# Side-chain changes in a nanobody against CysO-cysteine peptidase

The surface this nanobody covers on CysO-cysteine peptidase from Bacillota centres on a helix near the target's N terminus, together with neighbouring strand and loop residues. It mixes hydrophobic side chains with polar and charged ones.

Target sequence: MTIRLTLAHYQEILAHALSVYPVEACGLLAGTRETNCARVRRVYPMTNVDRSPQHFTLDPKEQFTVLKDVRKNSYRLLGNFHSHPSTSARPSEEDKRLALDKEMSYLILSLADKTQPVLKCFSFKHGLMLEETLLIEEQVLKRELLAPICTEAFRNPFTN

Starting nanobody (VHH): QVQLQESGGGLVQPGGSLRLSCAASGFTFSDYFMNWVRQAPEKGLEWVSTINPSGSRTYYKESVKGRFTVSRDNAKNTLYLQMNSLKPEDAAQYYCATIILRGGTVTKTYRGQGTQVTVSS

Modelled complex:
């Protein structure tokens, strides 16, 4: 499985996470799904009601609003994201326990080094959390012209 | 060639104000997120603020919320940072920065030369 998002989507996730640091940032991802590829079309930054650097819970009222917007745009829910303010972009044991939807993508942004953020994507398959391919694109392609473009591009905006 | 040029730094007293500008060229400014970062002597780079392409969403480091305002004028290809109620800990070299995809697969971060902000009593 490859998950694709734009540079703007990545920057929205990063800016949200930096703005609430050292609290765990969280939110939802929506878009379109093809056989081996998911394309993010919207990022929904959300409130972590736990206000914790180690745990997150999505705001239930915001979740309801987001799901209405997802249906309105004829997208599907692709997954969620959260940040690790002080640890690597690896699922914690709690992340693994909570990540039970086989159809969801789980993005983790590490700010352990805020000058070198790391974003990774995971899925739950065969009882395991497995790292998936994450690709960053400059812009969203038109639907009628879509062919999956699997490119790997990721760099911290604060370093050369 | 992408170029970013910061200006507007200077010396102010605690509680004072400054407005920084960043003139951008060599890319379609209105398509990109813009960032302010800063560096104090013997310290690493520190993120300060981010603004989305339209200017409709802004993001701030907690310690500057309520004191700093980021804005942009896409017609003038200019990014701004209004800094009010300046504190000694705000003294730093301030840079504007952006990330641009090159060749569809490679990102490159561009950062200007910076402008110095000094806060002293």
């Amino acid at each position: 499985m490859t998950i694709r998002l734009t540079l703007a989507h990545y920057q929205e996730i990063l800016a949200h996470a930096l703005s609430v640091y050292p609290v765990e940032a969280c939110g939802l991802l929506a878009g379109t799904r093809e056989t081996n590829c998911a394309r993010v079309r919207r990022v929904y930054p959300m409130t972590n009601v736990d206000r914790s650097p180690q745990h997150f819970t999505l705001d239930p009222k915001e979740q309801f609003t987001v799901l209405k917007d997802v249906r309105k745009n004829s997208y599907r829910l692709l997954g969620n994201f959260h940040s690790h303010p002080s640890t690597s972009a690896r699922p914690s044991e709690e992340d693994k326990r909570l990540a039970l939807d086989k159809e969801m993508s789980y993005l983790i942004l590490s700010l352990a080094d805020k000058t070198q953020p790391v974003l990774k994507c995971f899925s739950f398959k065969h009882g395991l959390m497995l790292e998936e391919t994450l690709l960053i694109e400059e812009q969203v392609l038109k639907r009628e012209l879509l062919a999956p473009i699997c490119t790997e591009a990721f760099r911290n905006p604060f370093t050369n | 060639q992408v170029q970013l040029q910061e200006s507007g730094g200077g010396l102010v007293q605690p509680g004072g104000s400054l407005r920084l500008s960043c003139a951008a060229s060599g890319f379609t400014f209105s398509d990109y997120f813009m960032n302010w970062v800063r560096q104090a002597p013997e310290k690493g780079l520190e993120w300060v603020s981010t603004i989305n392409p339209s200017g409709s969403r802004t993001y701030y480091k907690e310690s500057v919320k309520g004191r700093f305002t980021v804005s942009r004028d896409n017609a003038k290809n200019t990014l701004y940072l209004q800094m009010n109620s300046l504190k000694p800990e705000d003294a730093a070299q301030y840079y504007c920065a952006t990330i641009i995809l090159r060749g569809g697969t490679v990102t490159k971060t561009y950062r200007g030369q910076g402008t110095q902000v000094t806060v002293s009593s």

All structures and binding outcomes here are computational estimates, and none has been measured. Residues are numbered sequentially along each chain, without an antibody numbering scheme. Each candidate alters the binder, and is built on and compared with the best design so far.

## p.Thr50Leu

Is p.Thr50Leu a predicted downgrade from the starting design? Yes, a large one.

Binder Thr50, in CDR2, rests against Ala15 of the target helix. With leucine, the nanobody cannot be placed reliably on the target. The longer side chain may not fit so close to the helix, and threonine stays.

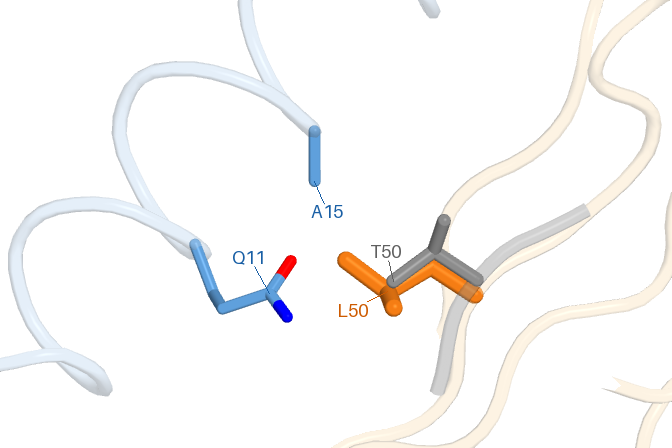
Close-up of p.Thr50Leu, with the old side chain in gray, the new one in orange, and target Gln11 and Ala15 in blue. Each close-up shows one of several predicted models, with close polar atoms joined by dashes; the description keeps to bonds found in a majority of the models.

## p.Gly104Asn

Does p.Gly104Asn help or harm predicted binding? Neither, really.

Binder Gly104, in CDR3, only grazes target Ile136. Asparagine brushes both Ile136 and Ile149, while binder Tyr59 loses its contact with target Ser19. Such light touches seem to add little, and the change is not kept.

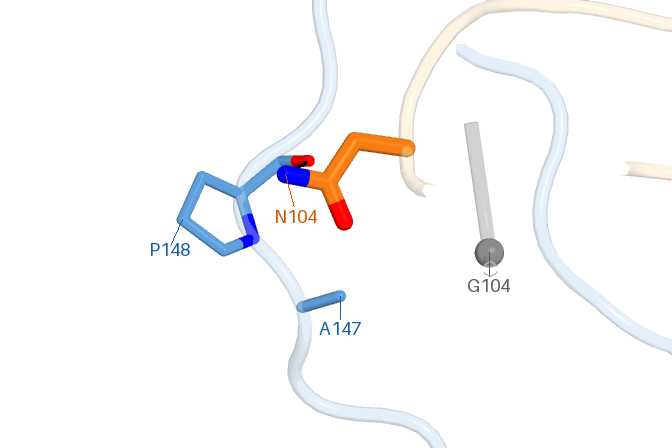
The p.Gly104Asn change with target Ala147 and Pro148.

## p.Leu101Asn

Does p.Leu101Asn retain, exceed or fall short of the modelled binding of the best design so far? It falls short.

Binder Leu101, in CDR3, lies against target Glu137 and Glu138. Asparagine contacts target Leu7 and Glu138 and hydrogen-bonds to the Ile136 backbone. Hydrogen bonds also appear from the binder's Asp31 backbone to target Gln139 and from binder Tyr59 to target Glu12. Polar groups must shed water to pair up, so these bonds may not repay the loss of leucine's nonpolar surface. Leucine remains.

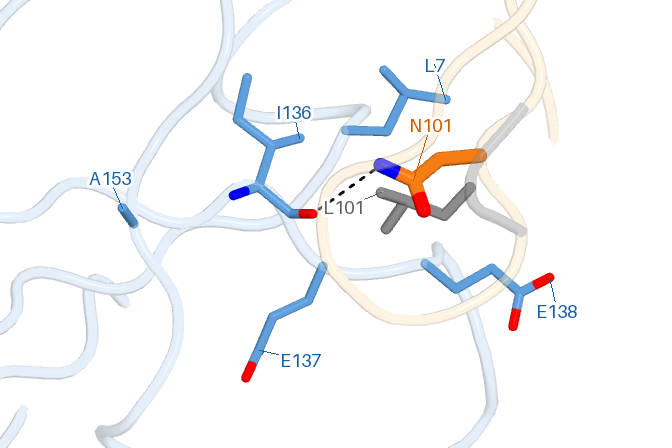
The p.Leu101Asn change with target Leu7, Ile136, Glu137, Glu138 and Ala153.

## p.Ile99Tyr

Is the p.Ile99Tyr candidate expected to bind more tightly? No, predicted binding is far weaker.

Binder Ile99, in CDR3, makes hydrophobic contact with target Leu7 and Pro157. Tyrosine yields no dependable model of the complex, perhaps because its long, hydroxyl-tipped ring crowds that space. Isoleucine stays.

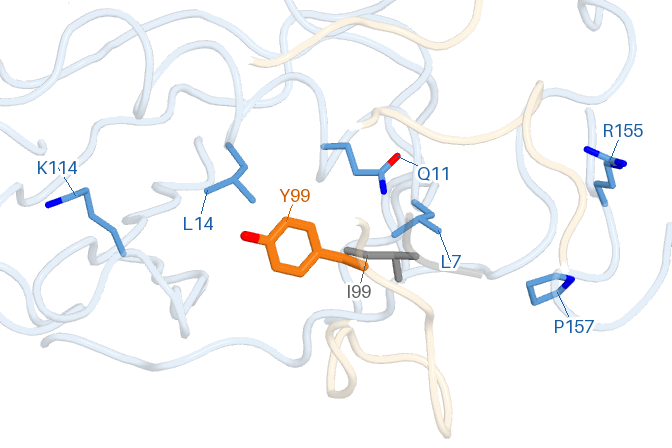
The p.Ile99Tyr change among target residues including Leu7, Gln11, Leu14 and Pro157.

## p.Thr105Leu

With p.Thr105Leu, is the binder predicted to become less sticky toward the target? Yes, much less sticky.

Binder Thr105, in CDR3, has no lasting target contact, yet leucine leaves the bound arrangement uncertain. The contacts do not explain this loss, and the change is dropped.

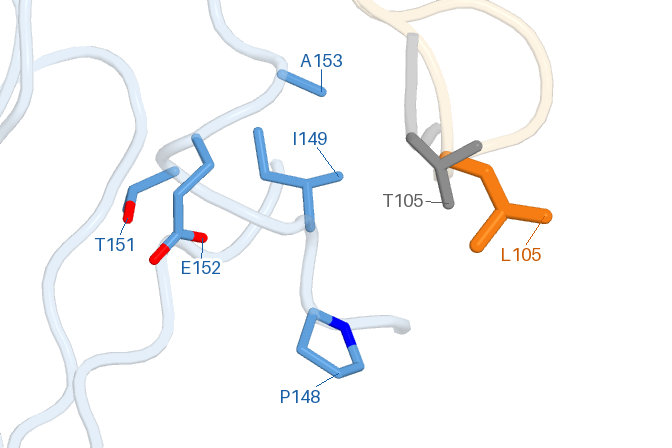
The p.Thr105Leu change with target Pro148, Ile149, Thr151, Glu152 and Ala153.

## p.Arg57Asn

Should p.Arg57Asn count as a downgrade in computed binding? No, it is essentially a lateral move.

Binder Arg57, in CDR2, forms a salt bridge with target Glu12, whereas asparagine finds no steady partner. The bridge apparently contributes little, as is common when water competes for both charges. With nothing gained, arginine stays.

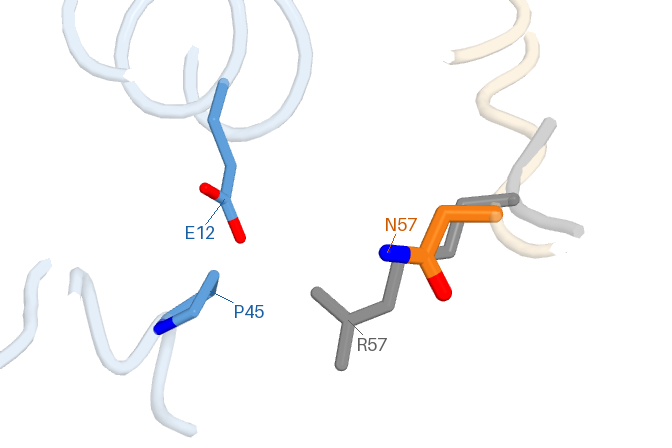
The p.Arg57Asn change with target Glu12 and Pro45.

## p.Leu101Asn/p.Arg102Tyr

Does p.Leu101Asn/p.Arg102Tyr help or harm modelled binding? It harms it.

In CDR3, Asn101 touches and hydrogen-bonds to target Glu138 but lacks leucine's contact with Glu137. Binder position 102 makes no steady contact as either arginine or tyrosine. The nanobody shifts, its Tyr59 hydrogen-bonds to target Glu12, and its Lys61 moves away from the like charge of target Lys114. Since p.Leu101Asn is unfavorable alone, it may account for the loss, while tyrosine's own effect is unknown. Neither is kept.

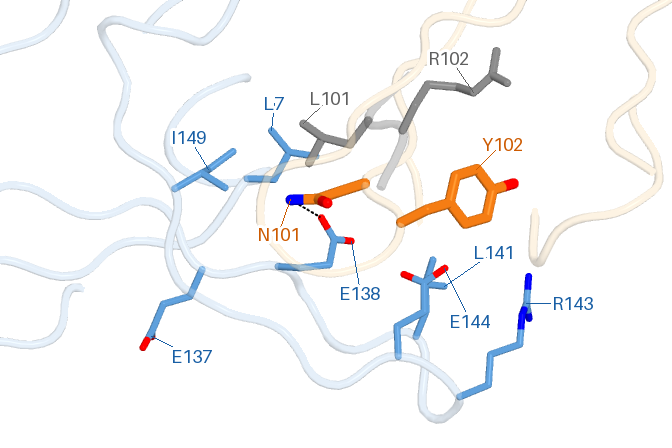
The p.Leu101Asn/p.Arg102Tyr changes with target residues including Leu7, Glu137, Glu138 and Leu141.

## p.Thr105Val

Does p.Thr105Val match, surpass or fall short of the best design so far in predicted binding? It falls short.

Valine is nearly threonine's shape, with a methyl in place of the hydroxyl, yet the complex becomes uncertain. Binder Thr105 has no steady target contact to lose. Taken with the leucine result, this suggests that CDR3 prefers a polar residue here, possibly to hold its shape. Threonine remains.

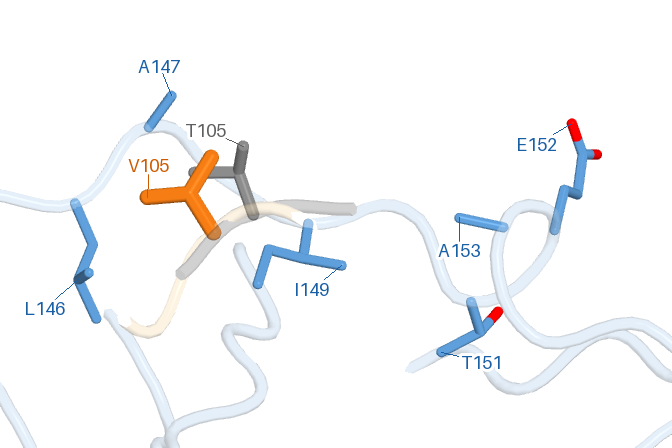
The p.Thr105Val change with target residues including Leu146, Ile149, Thr151 and Ala153.

## p.Phe33Asp

Does the p.Phe33Asp candidate bind more tightly in the prediction? No, far more weakly.

Binder Phe33, in CDR1, spreads its ring over Ala8, Gln11 and Glu12 of the target helix. Aspartate gives no trustworthy placement and is discarded. It probably suffers both from losing that broad surface and from putting a negative charge near target Glu12.

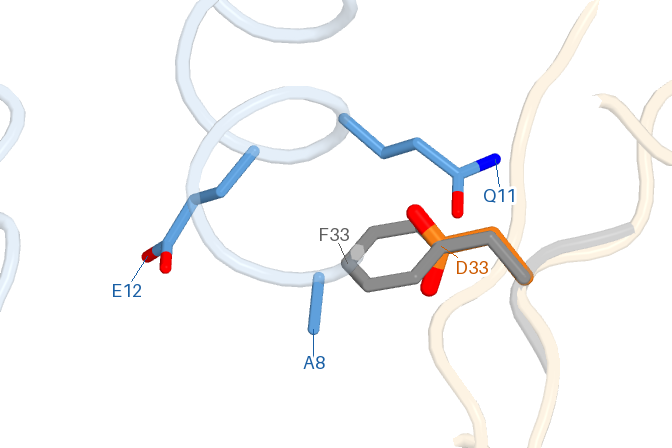
The p.Phe33Asp variant laid onto the earlier design's pose, with target Ala8, Gln11 and Glu12.

## p.Phe33Gln

Is p.Phe33Gln expected to make the binder less sticky? Yes, by a wide margin.

Glutamine is neutral, yet it too leaves the binding mode unresolved. Charge repulsion therefore seems insufficient to explain this position's sensitivity, and the ring's cover of target Ala8, Gln11 and Glu12 probably matters in itself. Phenylalanine stays.

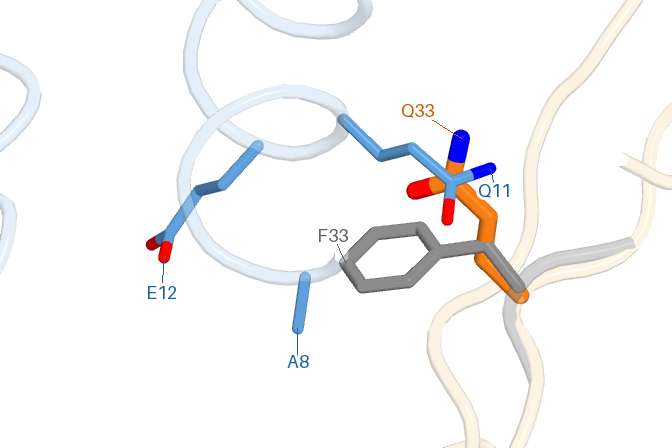
The p.Phe33Gln variant superimposed on the earlier design's pose, with target Ala8, Gln11 and Glu12.

## p.Thr107Leu

Is p.Thr107Leu a predicted downgrade from the best design so far? No, an upgrade.

Binder Thr107, in CDR3, touches the small target residue Ala153. With leucine the nanobody repositions, the new side chain meets target Tyr10 and Ile136, and binder Tyr32 gains contact with target Leu7. An aromatic ring and an aliphatic side chain are natural partners for leucine, so better hydrophobic burial is a likely reason. This candidate becomes the best design so far.

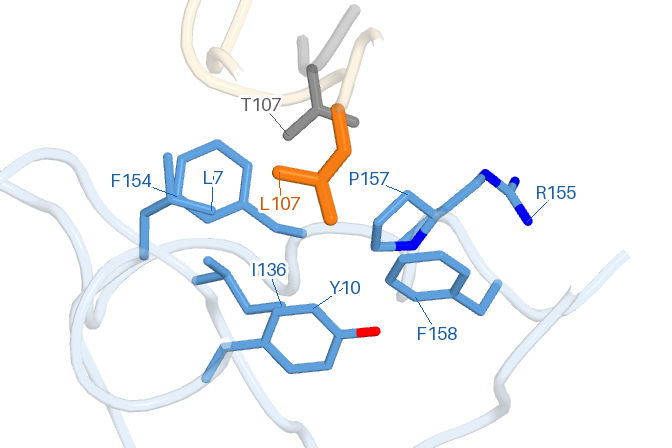
The p.Thr107Leu change with target residues including Leu7, Tyr10, Ile136 and Phe154.

## p.Phe33His

Does p.Phe33His help or harm the computed binding of the design carrying Leu107? It harms it.

Histidine keeps phenylalanine's contacts with target Ala8, Gln11 and Glu12 and adds a hydrogen bond to Glu12. The binder shifts, bringing its framework residues Val37 and Trp47 against target Phe158, and its Tyr59 also hydrogen-bonds to Glu12. The smaller, more polar ring may cover the helix less well despite these additions. Phenylalanine is retained.

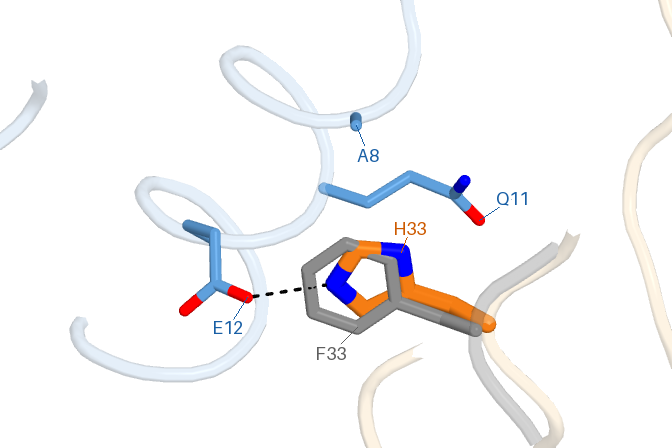
The p.Phe33His change with target Ala8, Gln11 and Glu12.

## p.Arg102Glu

Does p.Arg102Glu retain, exceed or fall short of the predicted binding of the best design so far? It exceeds it.

Neither side chain at this CDR3 position holds a steady target contact, although binder Ile99 now settles against target Gln11. The charge reversal may act indirectly, through loop shape or longer-range electrostatics. Glu102 is carried forward with Leu107.

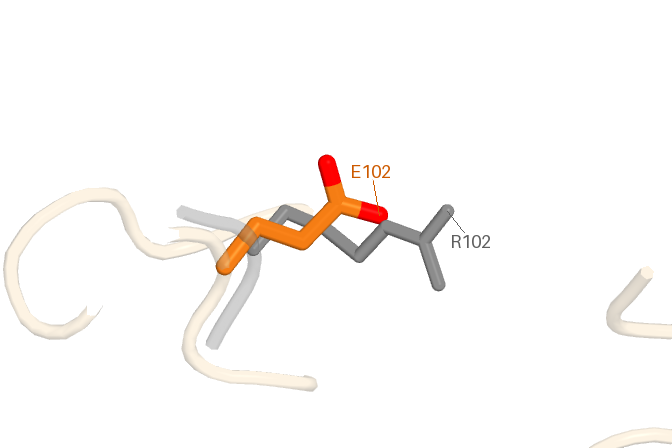
The p.Arg102Glu change, with no target residue close enough to be drawn.

## p.Gly103Asp

Is the p.Gly103Asp candidate modelled to bind more tightly than the best design so far? Yes, it is.

Binder position 103 has no lasting target partner before or after, so contacts offer no explanation. Aspartate is less flexible than glycine and adds another negative charge to CDR3, and either property could matter. The change is kept.

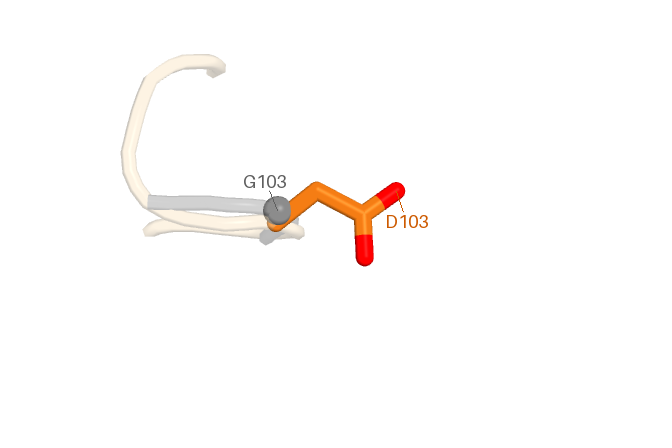
The p.Gly103Asp change, with no target residue near enough to show.

## p.Ile100Met/p.Thr105Ser

With p.Ile100Met/p.Thr105Ser, is the binder predicted to become less sticky? No, it is predicted to become stickier.

In CDR3, methionine only skims target Leu7, as isoleucine does. Serine keeps threonine's hydroxyl and likewise has no steady target contact. The contacts leave the gain unexplained, and neither change can be credited alone. Both are carried forward.

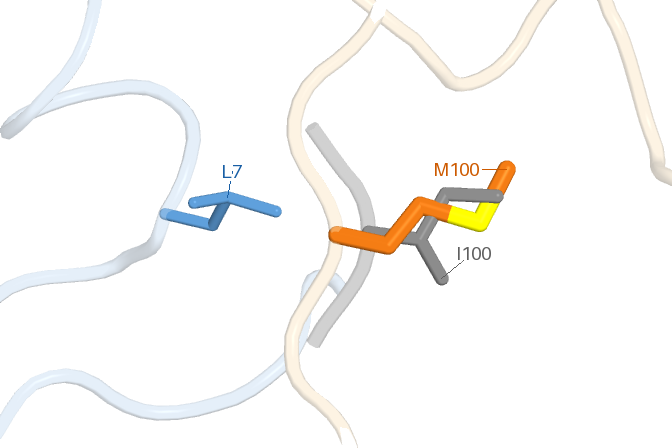
The p.Ile100Met change with target Leu7.

## p.Phe33Leu

Should p.Phe33Leu be considered a downgrade in modelled binding? Yes, a severe one.

Leucine still reaches target Gln11 and Glu12 but gives up Ala8. The nanobody shifts and its Leu107 loses target Tyr10. Binder Arg57 gains a salt bridge to target Glu12 and a hydrogen bond to the target's Val43 backbone, and binder Tyr59 hydrogen-bonds to Glu12, but these do not compensate. Position 33 appears to need a flat ring as well as hydrophobicity, and phenylalanine stays.

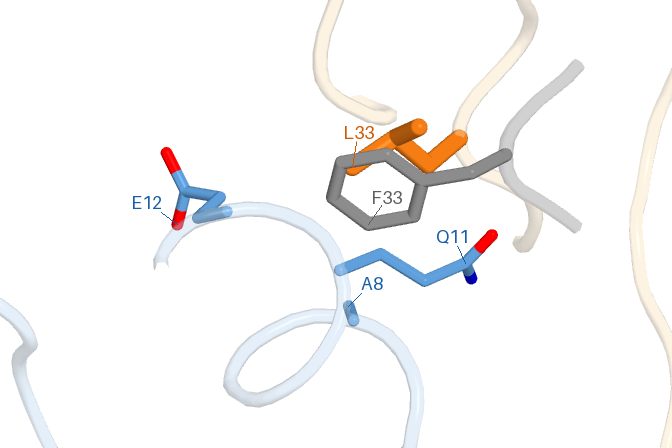
The p.Phe33Leu change with target Ala8, Gln11 and Glu12.

## p.Tyr59Met/p.Ser105Gln

Does p.Tyr59Met/p.Ser105Gln help or harm expected binding? It harms it.

Binder Tyr59, in CDR2, covers target Ala15 and His16, while methionine reaches only Ala15. Unlike serine, Gln105 engages the target, touching Leu135 and hydrogen-bonding to the Ile136 backbone. Elsewhere, binder Lys65 loses its hydrogen bond to the target's Ser19 backbone, and binder Leu101 parts from target Glu138. The losses may outweigh the gains, but the two changes cannot be judged separately. Neither is kept.

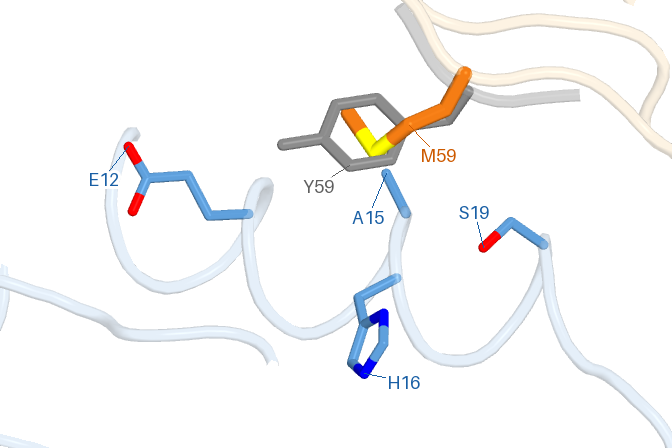
The p.Tyr59Met change with target Glu12, Ala15, His16 and Ser19.

## The resulting design and the target's preferences

The best design overall carries p.Ile100Met/p.Arg102Glu/p.Gly103Asp/p.Thr105Ser/p.Thr107Leu, all in CDR3. Its predicted binding is far better than that of the starting design, and its interface is modelled with confidence.

Final nanobody: QVQLQESGGGLVQPGGSLRLSCAASGFTFSDYFMNWVRQAPEKGLEWVSTINPSGSRTYYKESVKGRFTVSRDNAKNTLYLQMNSLKPEDAAQYYCATIMLEDGSVLKTYRGQGTQVTVSS

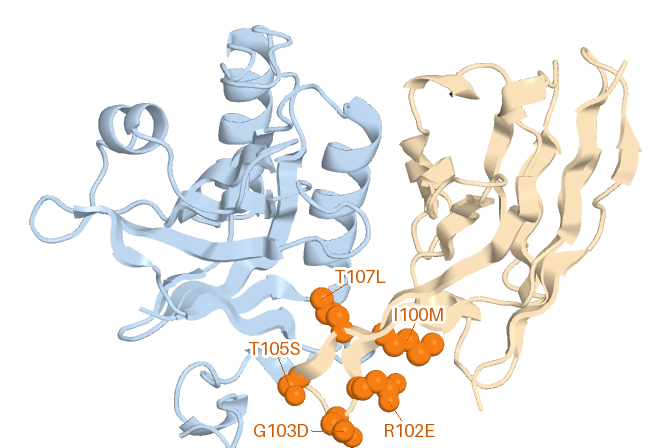
The whole final complex, with the target in pale blue, the binder in pale orange and the side chains that differ from the start as orange spheres.

The predictions favor a binder that covers the target helix with aromatic and compact side chains. Binder Phe33 spans target Ala8, Gln11 and Glu12 and outperforms every replacement tried. Binder Thr50 on target Ala15 and binder Ile99 on target Gln11 are each preferred to the larger residue tested. The binder's Tyr32, Trp47 and Tyr59 extend this cover from target Leu7 to Ser19, although none is tested alone.

In CDR3, they favor leucine at 101, against target Leu7 and Ile136 to Glu138, and at 107, against target Tyr10 and Ile136. They also favor acidic residues at binder positions 102 and 103, and Met100 together with a small polar residue at 105, although these make little or no direct contact.

The predictions argue against removing the binder's phenyl ring at 33, adding bulk at 50 or 99, placing hydrophobic side chains at 105, and trading nonpolar packing at 33 or 101 for extra hydrogen bonds.